The binder covers a patch of strands and flanking helices on a nuclear transport factor 2 family protein from Flavobacterium, a surface that mixes aromatic side chains with acidic and basic ones.

Target sequence: MQKTITFLILFFFNFGFCQTEKEIKNTLEKLSKEYLTEMYMNRKYEKGSDMWDNTMLIEIQSFYNKTGQGNLSGSVLIDKIKVDVNKYFNQLTSFKVDKILSSEIEYWDEKTICHVFIQYSESLKHKSETIKTMLTFIPSKDKKTWTIQDWKIKDILDKVNRNLY

Starting binder, a 64-residue helical minibinder: MSEELRRKIEKRIKFLVRILQKAGLAPDDIIKLIIRAILRHMGFFYDSPEFIDELKKMILKNMQ

The two are predicted to dock like this:
């Protein structure tokens, strides 16, 4: 018991020394801005889509299946998401990433998870909205990169499916 | 649902409510995001109406 407790304490401190929570937040807030700019302002999806977390993709796969849009996987699924996201943004009058609001770190299942909160504004037809949401960053399986759960994408796909844009 | 799983879920809900309220998200958006987070991160692939209702009740309890 004592050796196990001591080992866990040392393991936790070693992660802290490699990168502080402040350093993680700063890095991921910056990466959030780059991701949103490339994906939604520049509409260049390749780098951002490579970062999408698998659990996000499973949720979207289930959505497409349940709405009769097919049993999609792999690159076919990713391409369909890109097409639908692009279709939504083609209808917007304007879109702006207003600011990064804040970020919060949690530790879940021995993973460091960071939520970055964003405010953006968009105009659709004759309506303008200010929207607050988050990006959730989770370490990749090999812990060499961050993956992204972009919570806005499912909301976009739901609107596209219902023609509510 | 087991009591251990219920406590684990509620601990996560308390945390998510706190950070989403602090960030200033609207109550309806908070509820929707937490439900999706629980289903996505904890590996629940079935979204029965009964389970979703239970999650909503736990979320509302912790938003007071």
């Amino acid at each position: 018991m004592q050796k196990t407790i001591t080992f866990l304490i040392l393991f936790f401190f070693n992660f802290g020394f490699c990168q502080t929570e402040k350093e993680i937040k700063n890095t991921l807030e910056k990466l959030s801005k780059e991701y949103l700019t490339e994906m939604y302002m520049n509409r260049k999806y390749e780098k951002g889509s490579d970062m999408w977390d698998n659990t996000m993709l499973i949720e979207i796969q289930s959505f497409y299946n349940k709405t009769g849009q097919g049993n999609l996987s792999g690159s076919v699924l990713i391409d369909k998401i890109k097409v639908d996201v692009n279709k939504y943004f083609n209808q917007l009058t304007s879109f702006k990433v207003d600011k990064i609001l804040s970020s919060e770190i949690e530790y879940w299942d021995e993973k460091t998870i960071c939520h970055v909160f964003i405010q953006y504004s968009e105009s659709l037809k004759h309506k303008s909205e200010t929207i607050k949401t988050m990006l959730t960053f989770i370490p990749s399986k090999d812990k060499k990169t961050w993956t992204i759960q972009d919570w806005k994408i499912k909301d976009i796909l739901d609107k596209v499916n219902r023609n509510l844009y | 649902m087991s009591e251990e799983l219920r406590r684990k879920i509620e601990k996560r809900i308390k945390f998510l409510v706190r950070i989403l309220q602090k960030a200033g998200l609207a109550p309806d958006d908070i509820i929707k995001l937490i439900i999706r987070a629980i289903l996505r991160h904890m590996g629940f692939f079935y979204d029965s109406p009964e389970f979703i209702d239970e999650l909503k009740k736990m979320i509302l309890k912790n938003m007071q």

All structures and binding effects here are predicted by computation, and none is an experimental finding. Each round makes swaps in the reference, the best binder so far.

Round 1 tries F15Y in helix 1, where Phe15 rests against target Glu106. The predicted consequence for complex formation is a loss. Tyr15 keeps that contact and hydrogen-bonds to the backbone of target Ile105, while binder Lys32 pairs with target Asp155. These additions do not explain the decline.

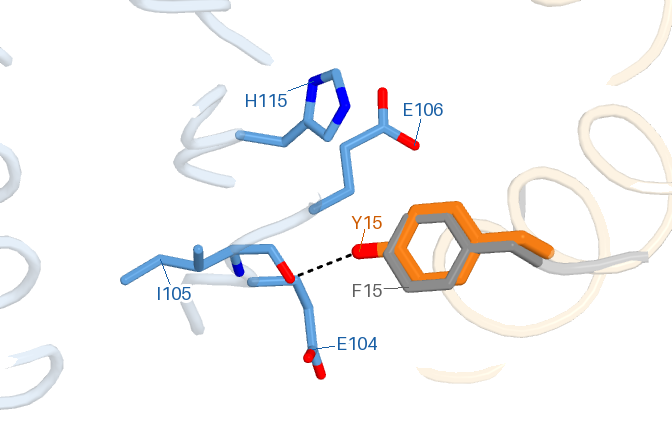
F15Y near target Ile105 and Glu106, with the old side chain gray, the new one orange and target residues blue. Dashes in these pictures mark polar contacts in a single prediction; the text counts only contacts that most of the models share.

Round 2 tries L16D/L25W/R36L. Leu16 in helix 1 grazes target Glu106 and His115, and loop residue Leu25 lies on target Lys132. Arg36 in helix 2 forms salt bridges with target Glu59 and Asp155, hydrogen-bonds to the Trp151 backbone, and packs against Trp151 and Lys154. Our model suggests that the swaps severely hinder recognition. No reliable pose emerges. Leucine cannot make arginine's polar bonds, but any of the three could be responsible.

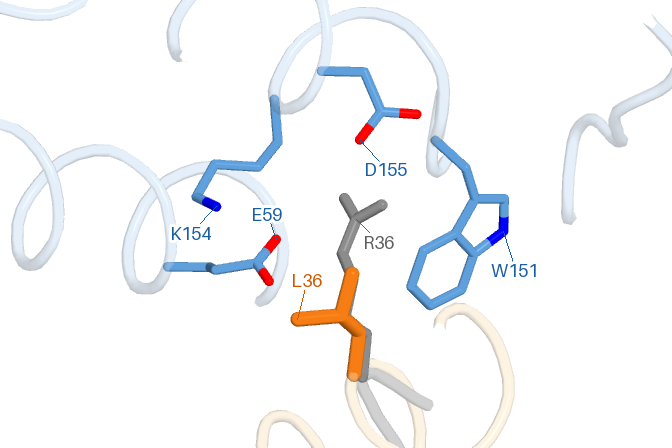
R36L laid onto the reference pose, near target Glu59, Trp151 and Asp155.

Round 3 tries K8P/L16M/R40F. Besides the lightly engaged Leu16, this replaces Lys8 in helix 1, which meets target Trp108 and Asp109, and Arg40 in helix 2, which pairs with target Glu59, hydrogen-bonds to Gln149 and also contacts Thr55, Met56 and Trp151. Engineered into the reference, the set greatly loosens predicted binding. The binder cannot be placed with confidence. Proline may disrupt helix 1, though its effect is not isolated.

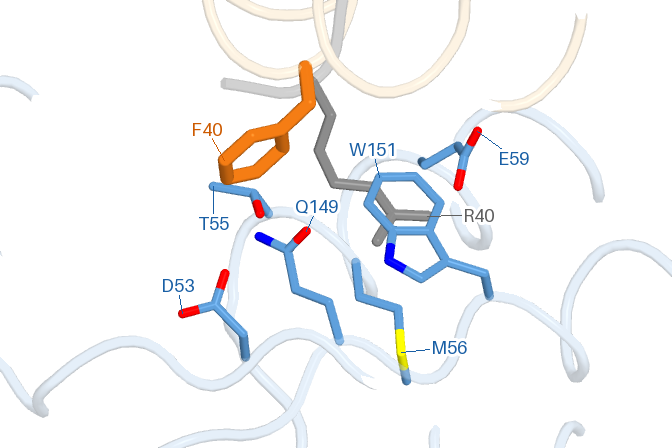
R40F laid onto the reference pose, near target Glu59, Gln149 and Trp151.

Round 4 tries R40N, replacing that same widely connected arginine alone. Incorporating it is expected to reduce affinity sharply. The pose shifts, Asn40 hydrogen-bonds to target Thr136 and touches Trp151, and binder Arg36 loses target Glu59. Losing both salt bridges to Glu59 may be costly in this setting.

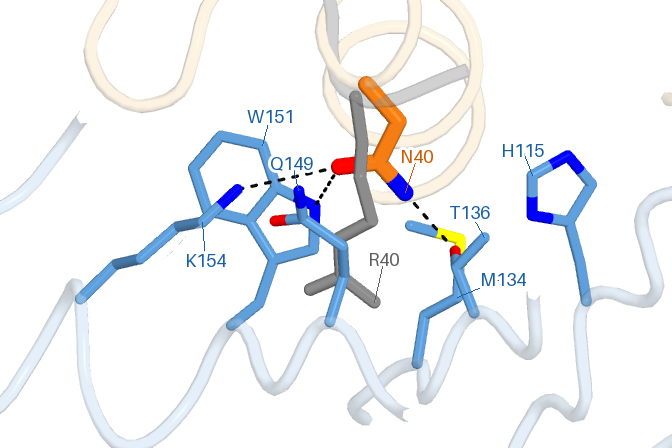
R40N near target Thr136 and Trp151, with the old binder laid onto the new pose.

Round 5 tries K8D/A37M/F45I. Lys8 pairs with target Asp109, Ala37 in helix 2 sits on target Trp151, and loop residue Phe45 has no stable partner. Between reference and variant, neither is the clearly better predicted binder. Met37 adds target Met134, Asp8 only brushes Trp108, and Ile45 brushes Ile58, while binder Arg40 releases target Gln149. Gains and losses may cancel, and the reference stays.

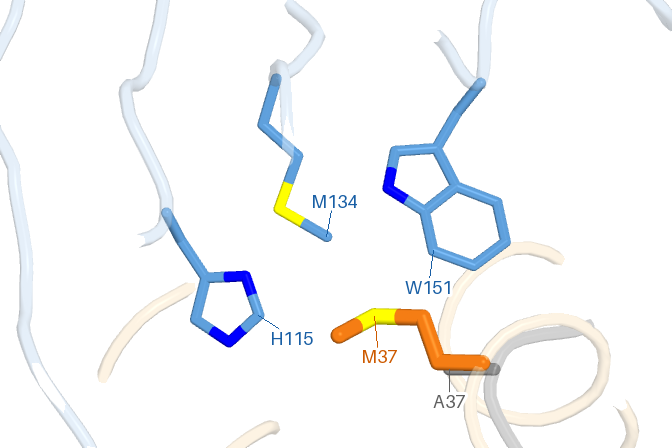
A37M near target His115, Met134 and Trp151.

Round 6 tries I19W/A23L/R36V. In helix 1, Ile19 lies across target Glu104, His115 and Phe117, and Ala23 meets Phe117. Arg36 holds its two salt bridges. The modelled consequence is a large loss, with no dependable pose. Crowding around target Phe117 and removal of the arginine are both plausible causes.

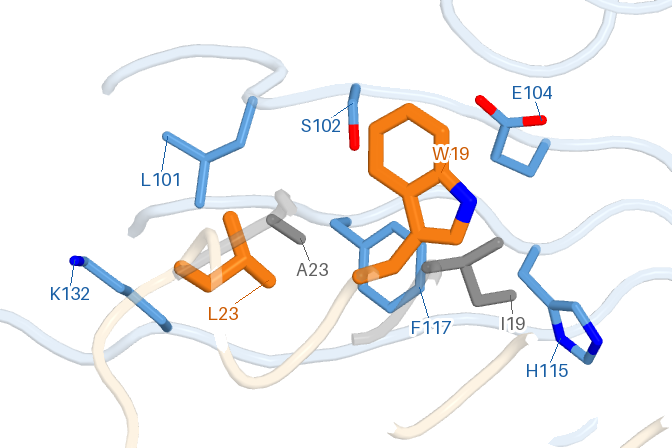
I19W/A23L near target Glu104, His115 and Phe117.

Round 7 tries L20Q in helix 1, where Leu20 contacts target Phe117 and Met134. Our model suggests that it enhances recognition, and the variant becomes the reference. Gln20 retains only Phe117, which binder Leu25 now also reaches. The slimmer, polar side chain may let its neighbours settle differently, though the contacts give little explanation.

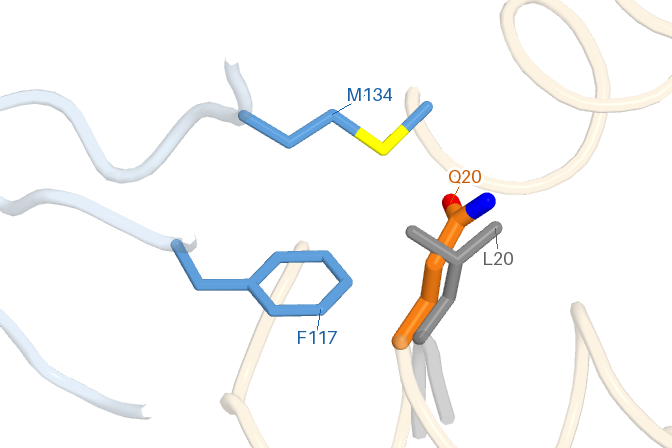
L20Q beside target Phe117 and Met134.

Round 8 tries F15L/K22R/R36Q. Phe15 lies on target Glu106, Lys22 in helix 1 pairs with target Glu104, and Arg36 bridges target Glu59 and Asp155. Built into the new reference, the swaps loosen predicted binding drastically. No trustworthy pose remains to show how much is due to the lost ring at 15 or the lost charge at 36.

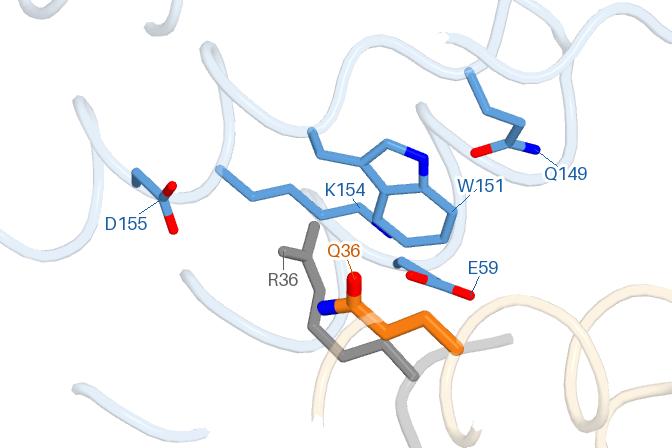
R36Q near target Glu59, Trp151 and Asp155.

Round 9 tries K8R/F15Y/R36M. Lys8 now touches only target Trp108, while Phe15 and Arg36 keep their partners. Incorporating the set is expected to reduce affinity greatly. Arg8 pairs with target Asp109, Tyr15 stays on Glu106, and Met36 packs against Glu59, Trp151 and Lys154 without polar bonds. F15Y was unfavorable alone, so methionine cannot simply take the blame.

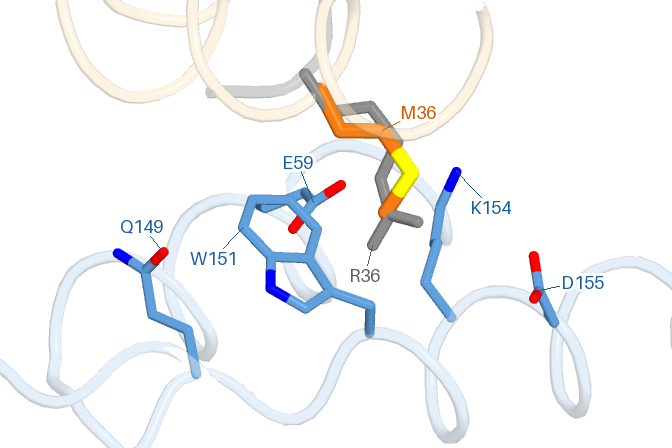
R36M near target Glu59, Trp151 and Lys154.

Round 10 tries I19L/R40Y/D47Y. Ile19 covers target Glu104, His115 and Phe117. In this reference, Arg40 pairs with target Asp53, hydrogen-bonds to Thr55 and contacts Gln149 and Trp151, while loop residue Asp47 pairs with target Lys66. Of the two designs, the better predicted binder is the reference. Leu19 loses target His115, Tyr40 moves to Ile58 and Glu59, and Tyr47 hydrogen-bonds to Lys66. New packing by binder His41 and Phe45 apparently does not offset the losses, which include two salt bridges.

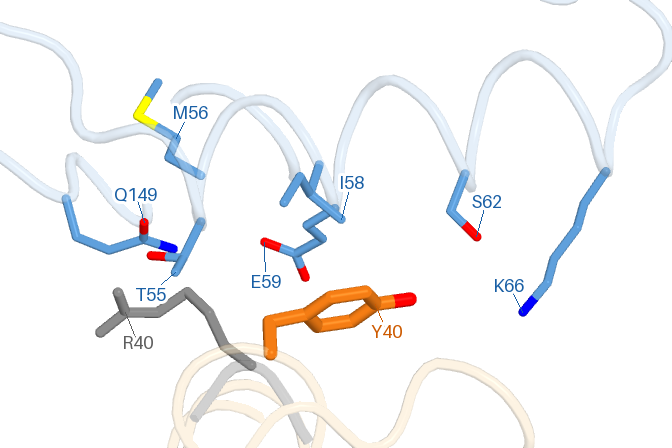
R40Y near target Thr55, Ile58 and Glu59.

Round 11 tries K8H/R12A/L25F. Lys8 and Arg12 in helix 1 lean on target Trp108, Arg12 also pairs with Glu106, and Leu25 touches target Phe117 and Lys132. The computed effect on complex formation is a steep loss. His8 and Ala12 only skim Trp108, although Phe25 adds target Thr133. Losing arginine's salt bridge and packing is a plausible but unproven cause.

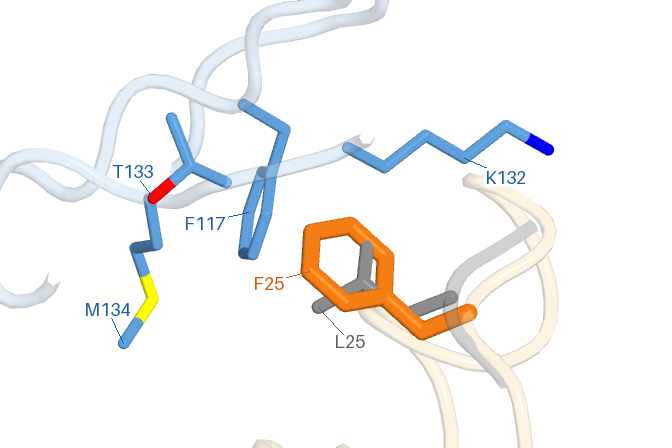
L25F near target Phe117, Lys132 and Thr133.

Round 12 tries R36K, replacing the arginine that spans target Glu59 and Asp155. Our model suggests that it strongly hinders recognition. Lys36 keeps target Asp155 and Trp151 packing but loses Glu59, Lys154 and the backbone hydrogen bond. Positive charge alone seems insufficient here, and contact with Glu59 and Lys154 may matter.

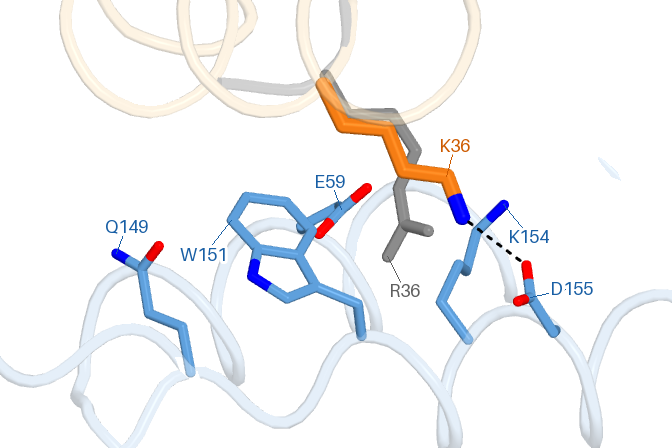
R36K near target Glu59, Trp151 and Asp155.

Round 13 tries L25I, where the loop leucine meets target Phe117 and Lys132. Placed in the reference, it roughly preserves predicted binding and is not carried forward. Ile25 keeps both partners and adds target Thr133, suggesting some tolerance for side-chain shape.

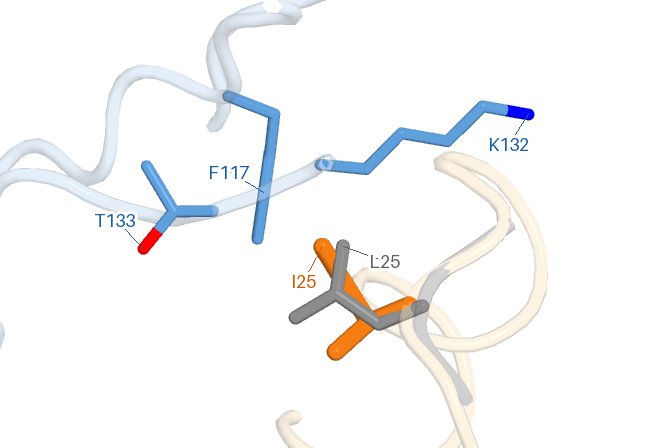
L25I beside target Phe117, Lys132 and Thr133.

Round 14 tries Q20Y, where Gln20 rests on target Phe117. Incorporating it is expected to cut affinity heavily. Tyr20 reaches target Met134 too, but binder Leu16 loses target His115 and binder Leu25 loses target Lys132. The ring probably pushes its neighbours out of place.

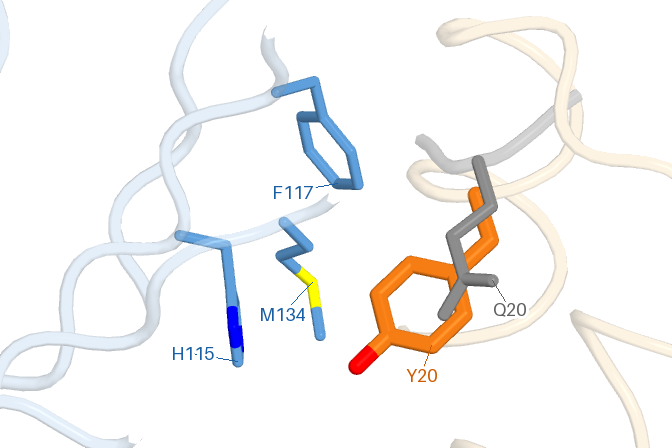
Q20Y near target His115, Phe117 and Met134.

Round 15 tries L16I, where Leu16 now packs against target His115. Of the two designs, the reference is by far the better predicted binder. The variant has no credible pose. Designs with aspartate or methionine here also lacked one, though with other swaps present, so leucine's particular shape may matter.

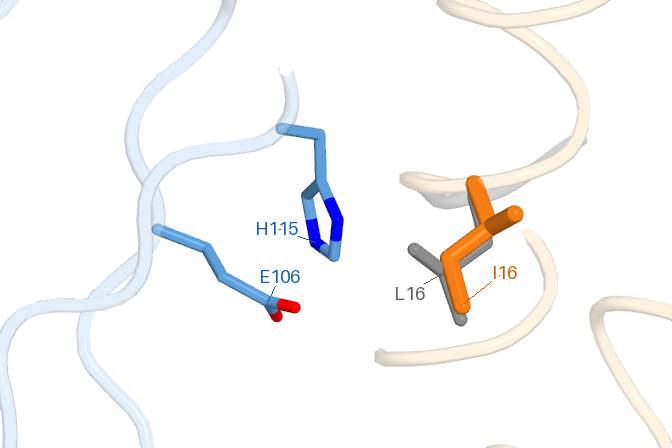
L16I laid onto the reference pose, near target Glu106 and His115.

Round 16 tries R12K/K22L/L25M. Arg12 and Lys22 pair with target Glu106 and Glu104 respectively, and Leu25 lies on target Phe117 and Lys132. The predicted consequence is a loss. Lys12 keeps arginine's partners and Met25 adds target Thr133, but Leu22 has no lasting contact. The missing Glu104 salt bridge is a likely contributor.

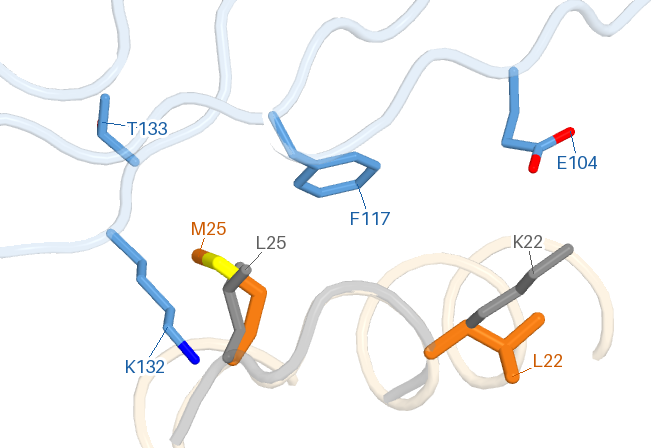
L25M/K22L near target Glu104, Phe117 and Lys132.

Round 17 tries F15L alone, replacing the ring against target Glu106. Our model suggests that it badly hinders recognition. Leu15 still touches Glu106, so the contacts do not explain the drop. Since tyrosine also fared worse, the site may favor a flat ring without a hydroxyl.

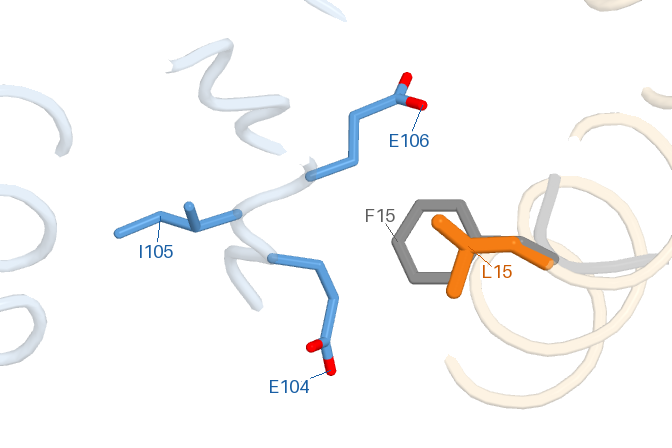
F15L near target Glu104, Ile105 and Glu106.

Round 18 tries R36M/A37D/R40A, all in helix 2. Arg36 pairs with target Glu59 and Asp155, Arg40 pairs with target Asp53, and both join Ala37 on target Trp151. Engineered into the reference, the set tightens predicted binding and is kept. Met36 packs against target Glu59, Trp151 and Lys154, Ala40 sits on Trp151, and Asp37 grazes His115 and Trp151. Binder Gln20, Leu25 and Leu39 gain target Met134, Thr133 and Glu59 respectively, while binder Leu16 loses target His115 and two other packing contacts lapse. Shedding both long arginines may let the helix seat better, but no swap can be credited alone. Met36 made the same contacts in round 9, so context appears to matter.

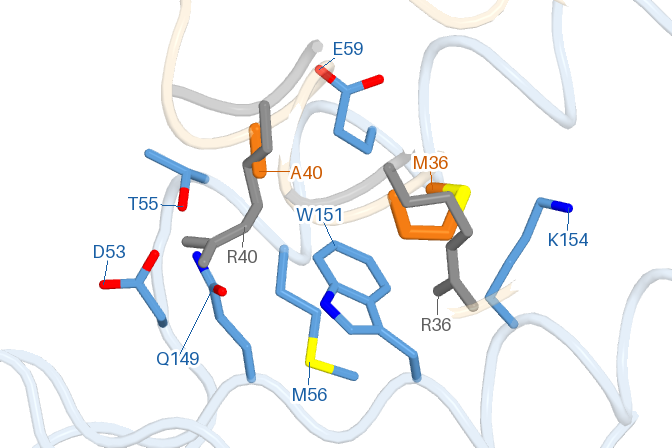
R40A/R36M near target Glu59, Trp151 and Lys154.

The best design overall is L20Q/R36M/A37D/R40A, predicted to bind far better than the start and modelled with a confident interface.

Final binder: MSEELRRKIEKRIKFLVRIQQKAGLAPDDIIKLIIMDILAHMGFFYDSPEFIDELKKMILKNMQ

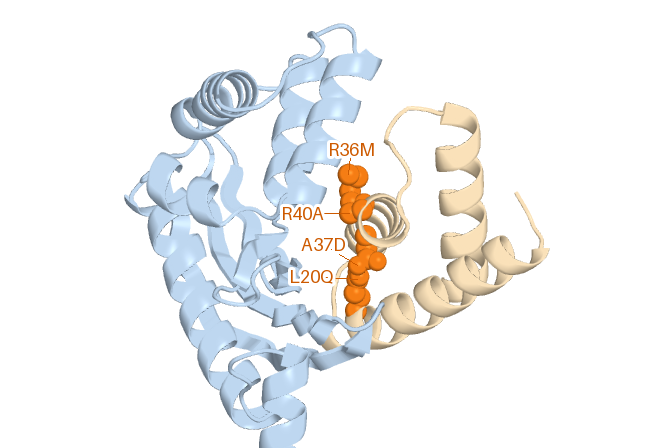
The final complex, with the target pale blue, the binder pale orange and side chains that differ from the start as orange spheres.

The predictions favor a binder that covers target Phe117 and Trp151 and sets charges against the nearby acids. On helix 1, they favor Phe15 against target Glu106, leucine at 16, and moderately sized side chains around target Phe117: Ile19, Gln20, Ala23, and leucine or isoleucine at loop position 25. Positive residues at 12 and 22 suit target Glu106 and Glu104, although neither was changed alone.

On helix 2, the predictions favor Met36, Asp37 and Ala40 as a set, with Leu33, Met36 and Ala40 on target Trp151. In the final model, binder Lys32 pairs with target Asp155, His41 hydrogen-bonds to target Gln149, and the backbone of binder Tyr46 and Asp47 bonds to target Glu59, Ser62 and Lys66.

The predictions argue against tyrosine or leucine at 15, isoleucine at 16, tyrosine at 20, and lone swaps to lysine at 36 or asparagine at 40. On this surface, an extra contact often brings no predicted gain, and neighbouring swaps are best judged together.